The starting design is a 113-residue nanobody against a thioredoxin from an unclassified Ruminococcus. All structures and binding effects here are computed predictions, and none has been measured.

Target: MDEIELFAENFHEEVIDSELPVLIDFWAPWCGPCRAAAPAVAELAEELAELAEELAGRAKVCKVNVDEAPELASEFEVMNIPTFMVFKDGECIGREVGFRGKNSLTALLGL

Starting nanobody: DVQLVESGGGLVQPGGSLRLSCAASESISNVLPLAWYRQGPGEQRELVAVIYLRGMIHYADSVKGRFTISRDNAKNMVYLLMSNLRPEDTAVYYCNRSEKDPWGQGTQVTVSS

Here is the predicted structure of the unmutated complex.
């Protein structure tokens, strides 16, 4: 399952109405640390999508390119990238500025 | 628990206007999204407009340019100003935070000559 790209147009459907917890990666192509984190985020997305039984279907991974969706970055006061946010049941339940490893992201998701 | 109550529906001619109101039982100054949905006869419920805490707004393509969502945190109200109404806007309109929250009774809007 590919990471889902978010815009103002689909944020409500993909995040607020999601049946699953949602990890959101706020990033930009010019951001070196974002690019360094990308393989770990993609690996987590794969583990959530595949029949690696423990994590399958437990959450979903989305991303916001802050250059293409600046209104989302503004709405959620994202000042530094990468920033990771977790939404569950329509509410933000976790926020982490900077990439601190894949295990930190699974912990943020409550997994 | 925040309760949301819709009002302001009615019968209107094509081209007319209505303002729907959503009254909250508690403060909404910290509530992230507040949204209007609608369900027409025999249709699935669809998102119409959403307003976020810091003012981000999104409209369904079918209502862009005709509908305006707004919020008044001091009065605990969310509004939907509907202009240039068409028969296809006929629906029960609901105010909610998310599809996962309980639905209210809604308010009927009927656009017909």

Numbering runs sequentially along each chain, with no antibody scheme, and mutations are always the nanobody's. Its CDR2 loop hydrogen-bonds to the target's helical Glu75 through the backbone of residues 53 to 56. Framework residues Tyr37 and Leu47 meet target His12 on another helix, CDR1 touches target Ile16, and CDR3 runs past target Asp17 to Asp89. Each variant is built on the best design so far, the template.

## Variant 1: positions 32, 52 and 53

After Leu32→Phe, Tyr52→Glu and Leu53→Phe, predicted affinity stands far below the template's. No reliable pose emerges, so new contacts cannot be read. Tyr52 normally rests against target Phe11 and Glu75 and hydrogen-bonds to the His12 backbone; replacing that ring with a negative charge beside Glu75 is a plausible culprit.

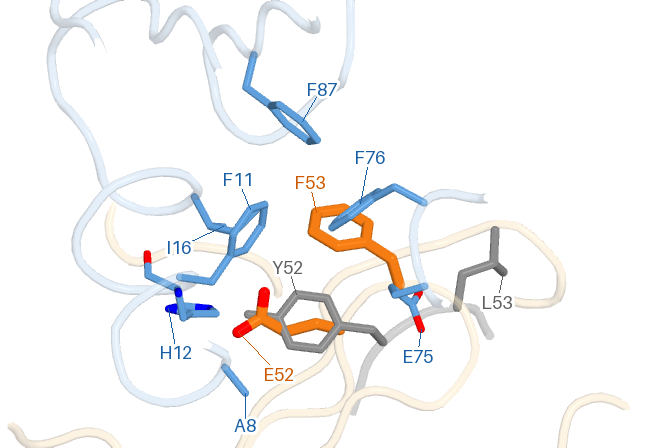
Leu53→Phe and Tyr52→Glu overlaid on the template's pose near target Phe11, His12 and Glu75, with old side chains gray, new ones orange and target residues blue. These views use one predicted model apiece and draw its polar contacts as dashes; the text follows the consensus of the predictions, so the two can differ.

## Variant 2: positions 53, 97 and 98

The Leu53→Ile, Arg97→Lys and Ser98→Asp variant is dropped, with much weaker predicted binding. Ile53 keeps its backbone bond, and Lys97 trades a bond to target His12 for a salt bridge with Glu91. Asp98 loses serine's hydrogen bonds to target Ile16 and Asp17, and probably repels the latter. The nanobody's Lys100 also loses its salt bridge to target Asp89.

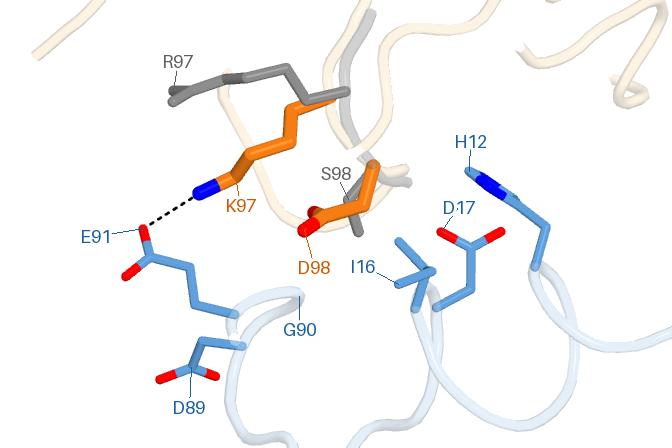
Ser98→Asp and Arg97→Lys near target His12, Ile16, Asp17 and Glu91.

## Variant 3: positions 55, 56 and 99

Next come Gly55→Asp, Met56→Val and Glu99→Asp, and predicted affinity worsens sharply. Positions 55 and 56 both lose their backbone bonds to target Glu75, a likely cause. Methionine lay across target Ala8, Glu71, Leu72 and Glu75, whereas the short valine reaches only Glu71. Asp99 leaves a negative charge beside target Asp17.

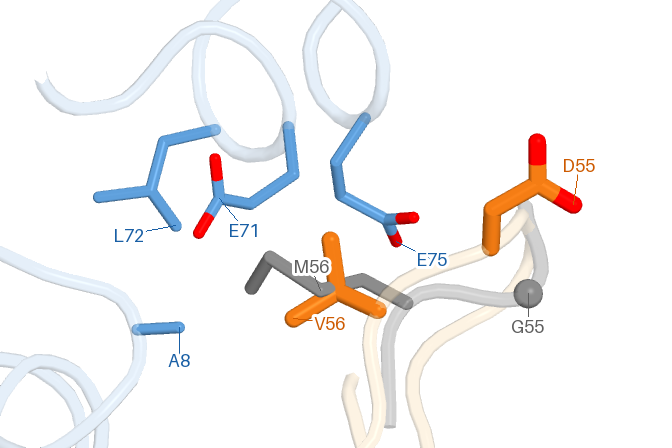
Met56→Val and Gly55→Asp near target Ala8, Glu71, Leu72 and Glu75.

## Variant 4: positions 53, 54 and 98

With Leu53→Glu, Arg54→Lys and Ser98→Phe, modelled affinity falls below the template's. The backbone bonds to target Glu75 survive, and Lys54 inherits arginine's salt bridge to Glu77. Phe98 leans on target His12 and Ile16 but gives up serine's hydrogen bonds, while Lys100 loses its pairing with target Asp89. Those losses, or the extra acid facing an acidic patch, may be responsible.

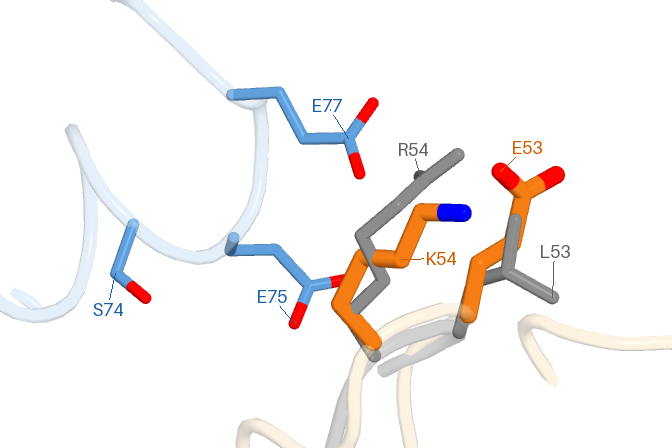
Arg54→Lys and Leu53→Glu near target Ser74, Glu75 and Glu77.

## Variant 5: positions 32, 52 and 98

Leu32→Ser, Tyr52→Ser and Ser98→Asn make a variant predicted to bind far worse, so it is discarded. Its placement on the target is uncertain. Serine is presumably too small to fill the space Tyr52 occupies between target Phe11 and Glu75, though the other mutations may contribute.

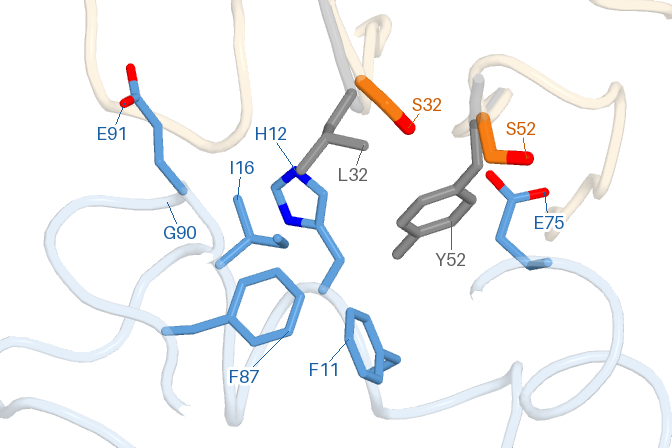
Tyr52→Ser and Leu32→Ser overlaid on the template's pose near target Phe11, Glu75 and Gly90.

## Variant 6: positions 53, 54 and 97

After Leu53→Ile, Arg54→Asn and Arg97→Lys, computed affinity drops steeply, and the pose is too doubtful to interpret. Neutral asparagine cannot reproduce Arg54's salt bridge to target Glu77. However, the other two mutations also appeared in variant 2, so blame remains unassigned.

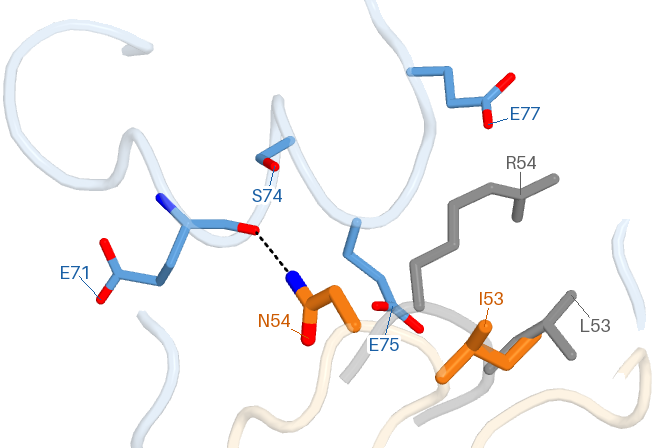
Arg54→Asn and Leu53→Ile near target Glu75 and Glu77.

## Variant 7: positions 32, 52 and 100

Leu32→Tyr, Tyr52→Leu and Lys100→Ile leave predicted affinity far beneath the template's, with no dependable pose. Leucine lacks the hydroxyl that Tyr52 can offer the target's His12 backbone, and isoleucine cannot pair with target Asp89 as lysine does. Either loss could matter.

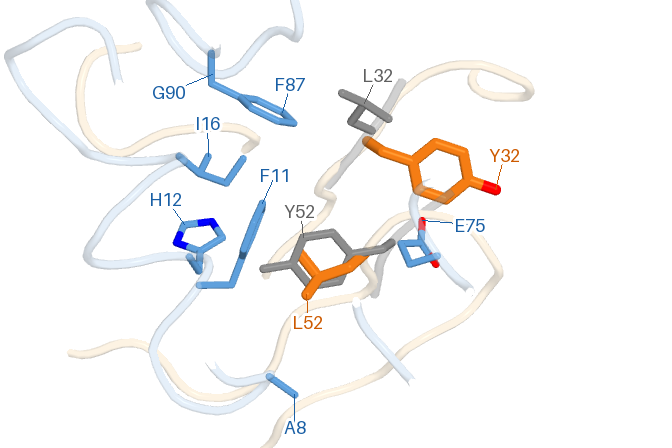
Tyr52→Leu and Leu32→Tyr overlaid on the template's pose near target Phe11, His12 and Gly90.

## Variant 8: positions 53, 56 and 99

The Leu53→Arg, Met56→Leu and Glu99→Arg variant is predicted to bind better and becomes the template. Where Glu99 put a like charge beside target Asp17, Arg99 forms a salt bridge. Arg53 retains the backbone bond to target Glu75, as does Leu56, which keeps methionine's packing except against Leu72. The charge reversal is the likeliest explanation, although it is not isolated here.

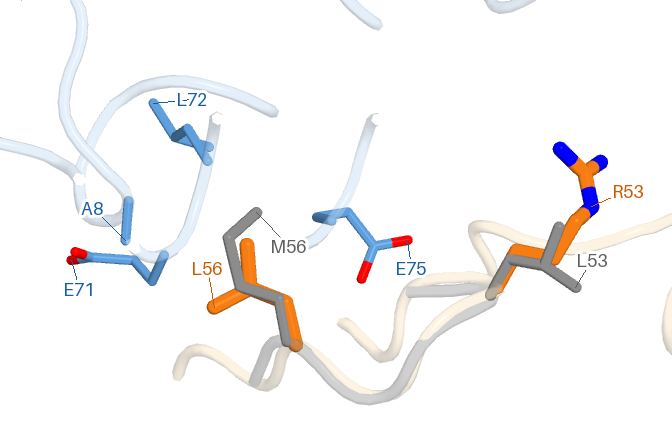
Met56→Leu and Leu53→Arg near target Ala8, Glu71, Leu72 and Glu75.

## Variant 9: positions 52, 97 and 98

With Tyr52→Lys, Arg97→Tyr and Ser98→Met, predicted affinity worsens greatly, and no convincing complex forms. Arg97 only grazes the target in this template, so losing Tyr52's ring and Ser98's hydrogen bonds to target Ile16 and Asp17 seems more important.

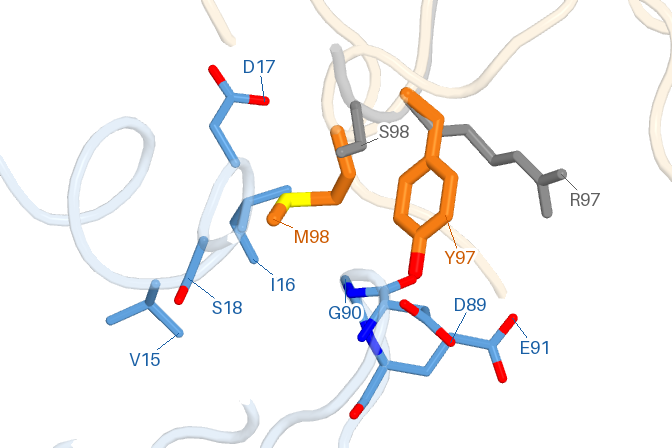
Ser98→Met and Arg97→Tyr overlaid on the template's pose near target Ile16, Asp17 and Glu91.

## Variant 10: positions 33, 56 and 99

After Pro33→Val, Leu56→Met and Arg99→Tyr, modelled affinity stands about level, and the template stays. Val33 touches target Ile16 as proline did, while Tyr99 forfeits the Asp17 salt bridge. Met56 regains target Leu72, and the nanobody's Leu32 now meets target Phe76 and Phe87, so added packing may offset the lost charge pair.

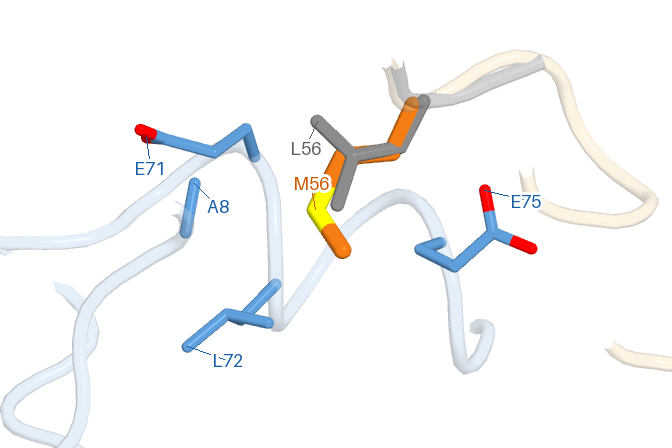
Leu56→Met near target Ala8, Glu71, Leu72 and Glu75.

## Variant 11: positions 35, 54 and 56

The Ala35→Phe, Arg54→Lys and Leu56→Thr variant is set aside, with far poorer predicted binding and an unresolved pose. Ala35 sits just at the edge of target His12, where phenylalanine may not fit. Threonine, short and branched like the earlier valine, may also fail to replace Leu56's packing around target Glu71 and Glu75.

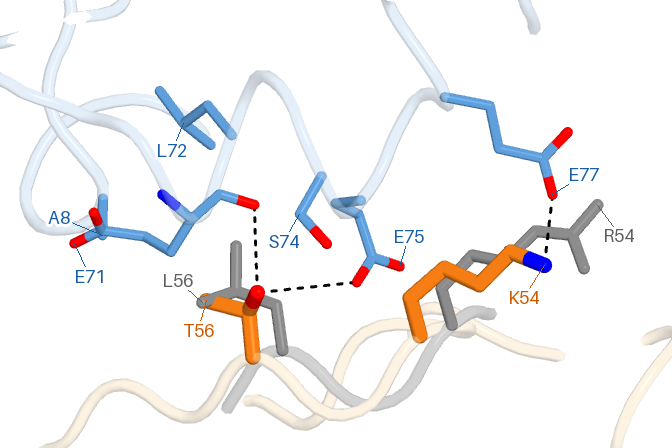
Arg54→Lys and Leu56→Thr near target Glu71, Glu75 and Glu77.

## Variant 12: position 32

Leu32→Gln alone leaves predicted affinity roughly unchanged and is not adopted. Leucine had no persistent contact, whereas glutamine hydrogen-bonds to target Glu75 and rests on Phe76. The nanobody's Arg53 also gains a salt bridge to target Glu77. These additions bring no clear benefit, for reasons the contacts do not reveal.

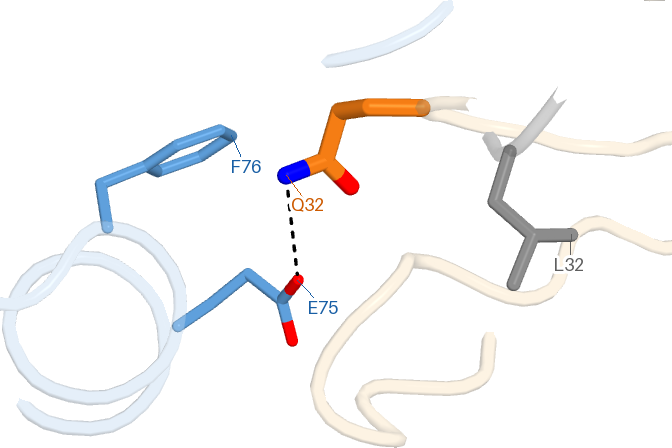
Leu32→Gln near target Glu75 and Phe76.

## Variant 13: positions 31, 32 and 101

With Val31→Phe, Leu32→Gln and Asp101→Tyr, predicted affinity stands above the template's, and all three carry forward. None of the old residues held a lasting contact. Now Phe31 brushes target Glu91, Gln32 adds a backbone bond to Glu91 alongside its Glu75 and Phe76 contacts, and Tyr101 lies against Asp89 and hydrogen-bonds to its backbone. Since Gln32 alone was neutral, its partners probably matter, perhaps partly by removing an acid near target Asp89.

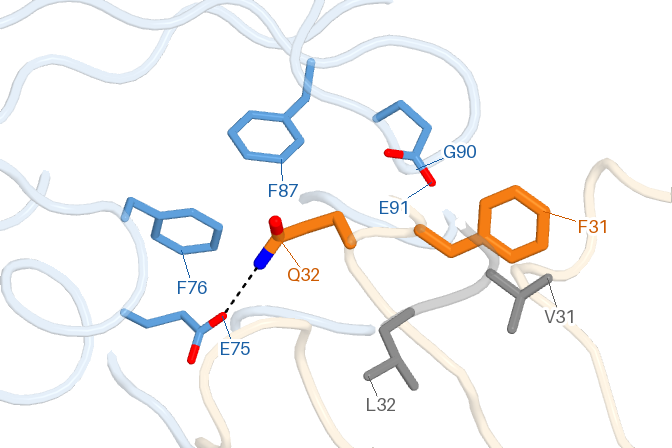
Leu32→Gln and Val31→Phe near target Glu75, Phe76 and Glu91.

## Variant 14: position 99

The Arg99→Tyr variant is predicted to bind worse and is dropped. Tyrosine preserves the backbone bond and packing with target Asp17, but cannot make the salt bridge. This single change points to the value of positive charge here, and suggests that the accompanying mutations compensated in variant 10.

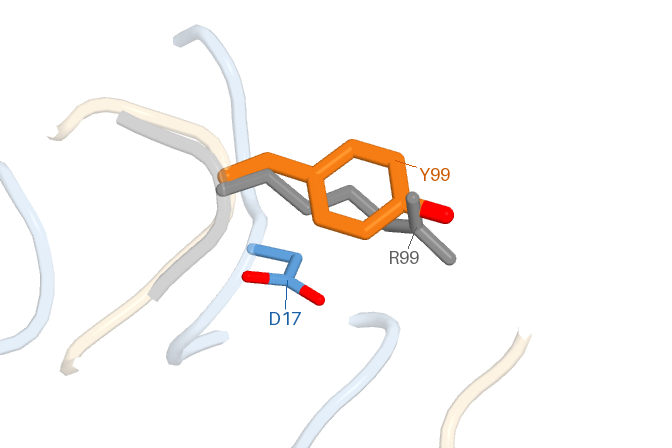
Arg99→Tyr beside target Asp17.

## Variant 15: position 33

Pro33→Ala improves predicted affinity, giving a new template. Both residues touch target Ile16, so the local contact does not explain the gain. Elsewhere, Gln32 shifts from target Phe76 to Phe87, Lys100 shifts its packing from target Asp89 to Glu19, and His58 loses a bond to target Glu9. Removing proline's backbone constraint may let CDR1 settle differently.

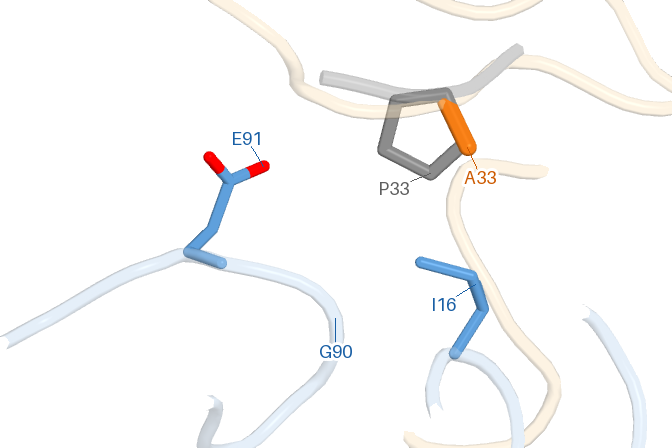
Pro33→Ala near target Ile16, Gly90 and Glu91.

## Variant 16: positions 30, 31 and 52

After Asn30→Leu, Phe31→Tyr and Tyr52→Trp, computed affinity sits far below the template's. Positions 30 and 31 still only skim target Glu91. Trp52 packs against target Phe11, His12 and Glu75, but loses the Ile16 contact and the hydrogen bond to the His12 backbone. A larger ring appears to be a poor substitute for tyrosine's shape and hydroxyl.

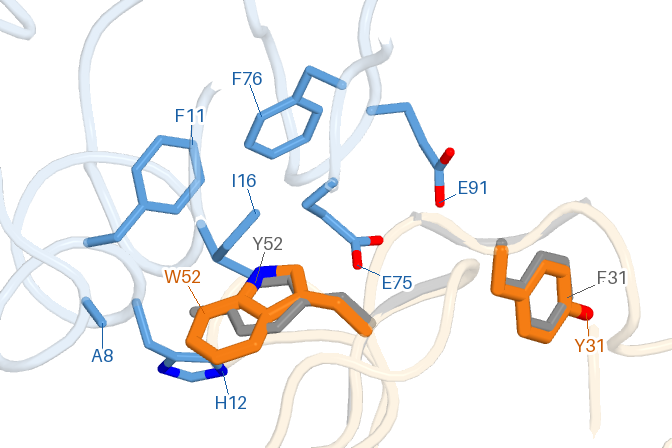
Tyr52→Trp and Phe31→Tyr near target Phe11, His12, Ile16 and Glu91.

## Variant 17: position 101

The Tyr101→Gln variant shows no clear gain or loss in predicted binding, so the template stays. Glutamine keeps the hydrogen bond to the target's Asp89 backbone without the ring's packing, while Lys100 gains contact with target Asp89 and a salt bridge to Glu19. The ring therefore seems dispensable.

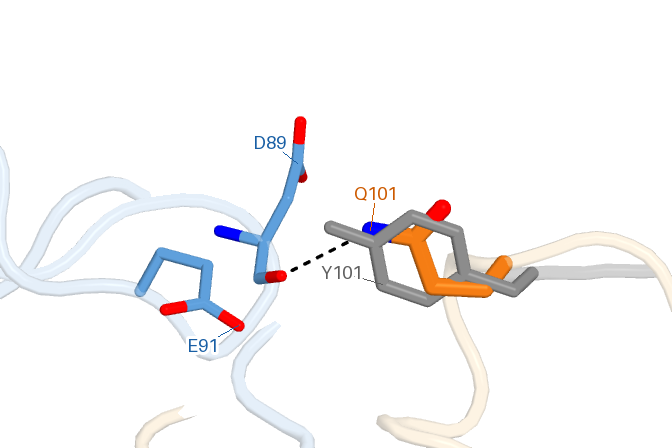
Tyr101→Gln near target Asp89 and Glu91.

## What this target wants

The best design is variant 15, which carries Val31→Phe, Leu32→Gln, Pro33→Ala, Leu53→Arg, Met56→Leu, Glu99→Arg and Asp101→Tyr. It is predicted to bind far better than the start, with a confidently modelled interface.

Final nanobody: DVQLVESGGGLVQPGGSLRLSCAASESISNFQALAWYRQGPGEQRELVAVIYRRGLIHYADSVKGRFTISRDNAKNMVYLLMSNLRPEDTAVYYCNRSRKYPWGQGTQVTVSS

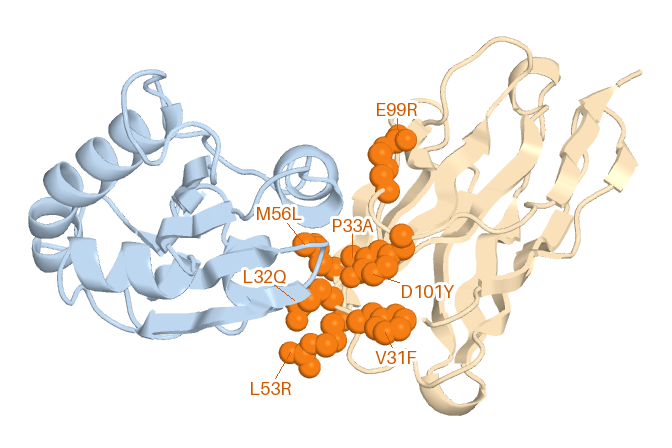
The final complex, with the target pale blue, the nanobody pale orange and side chains that differ from the start as orange spheres.

The predictions favor a CDR2 whose backbone grips target Glu75, with glycine at 55 and leucine or methionine at 56. Tyr52 sits among target Phe11, His12, Ile16 and Glu75, while the nanobody's Tyr37, Leu47 and Val50 surround His12. Every variant replacing Tyr52 or the small Ser98 fares worse, although always alongside other mutations.

On this acidic surface, the predictions also favor well-placed positive charges: Arg54 by target Glu77, Arg97 by Glu91, Lys100 by Asp89 and, best supported, Arg99 by Asp17. Alanine is preferred to proline at 33, and position 101 accepts tyrosine or glutamine as a neutral hydrogen-bond partner for the target's Asp89 backbone.

Mostly on the evidence of combined mutations, they argue against acids facing target Asp17 or Glu75, short branched residues at 56, and bulk at 35 or 98.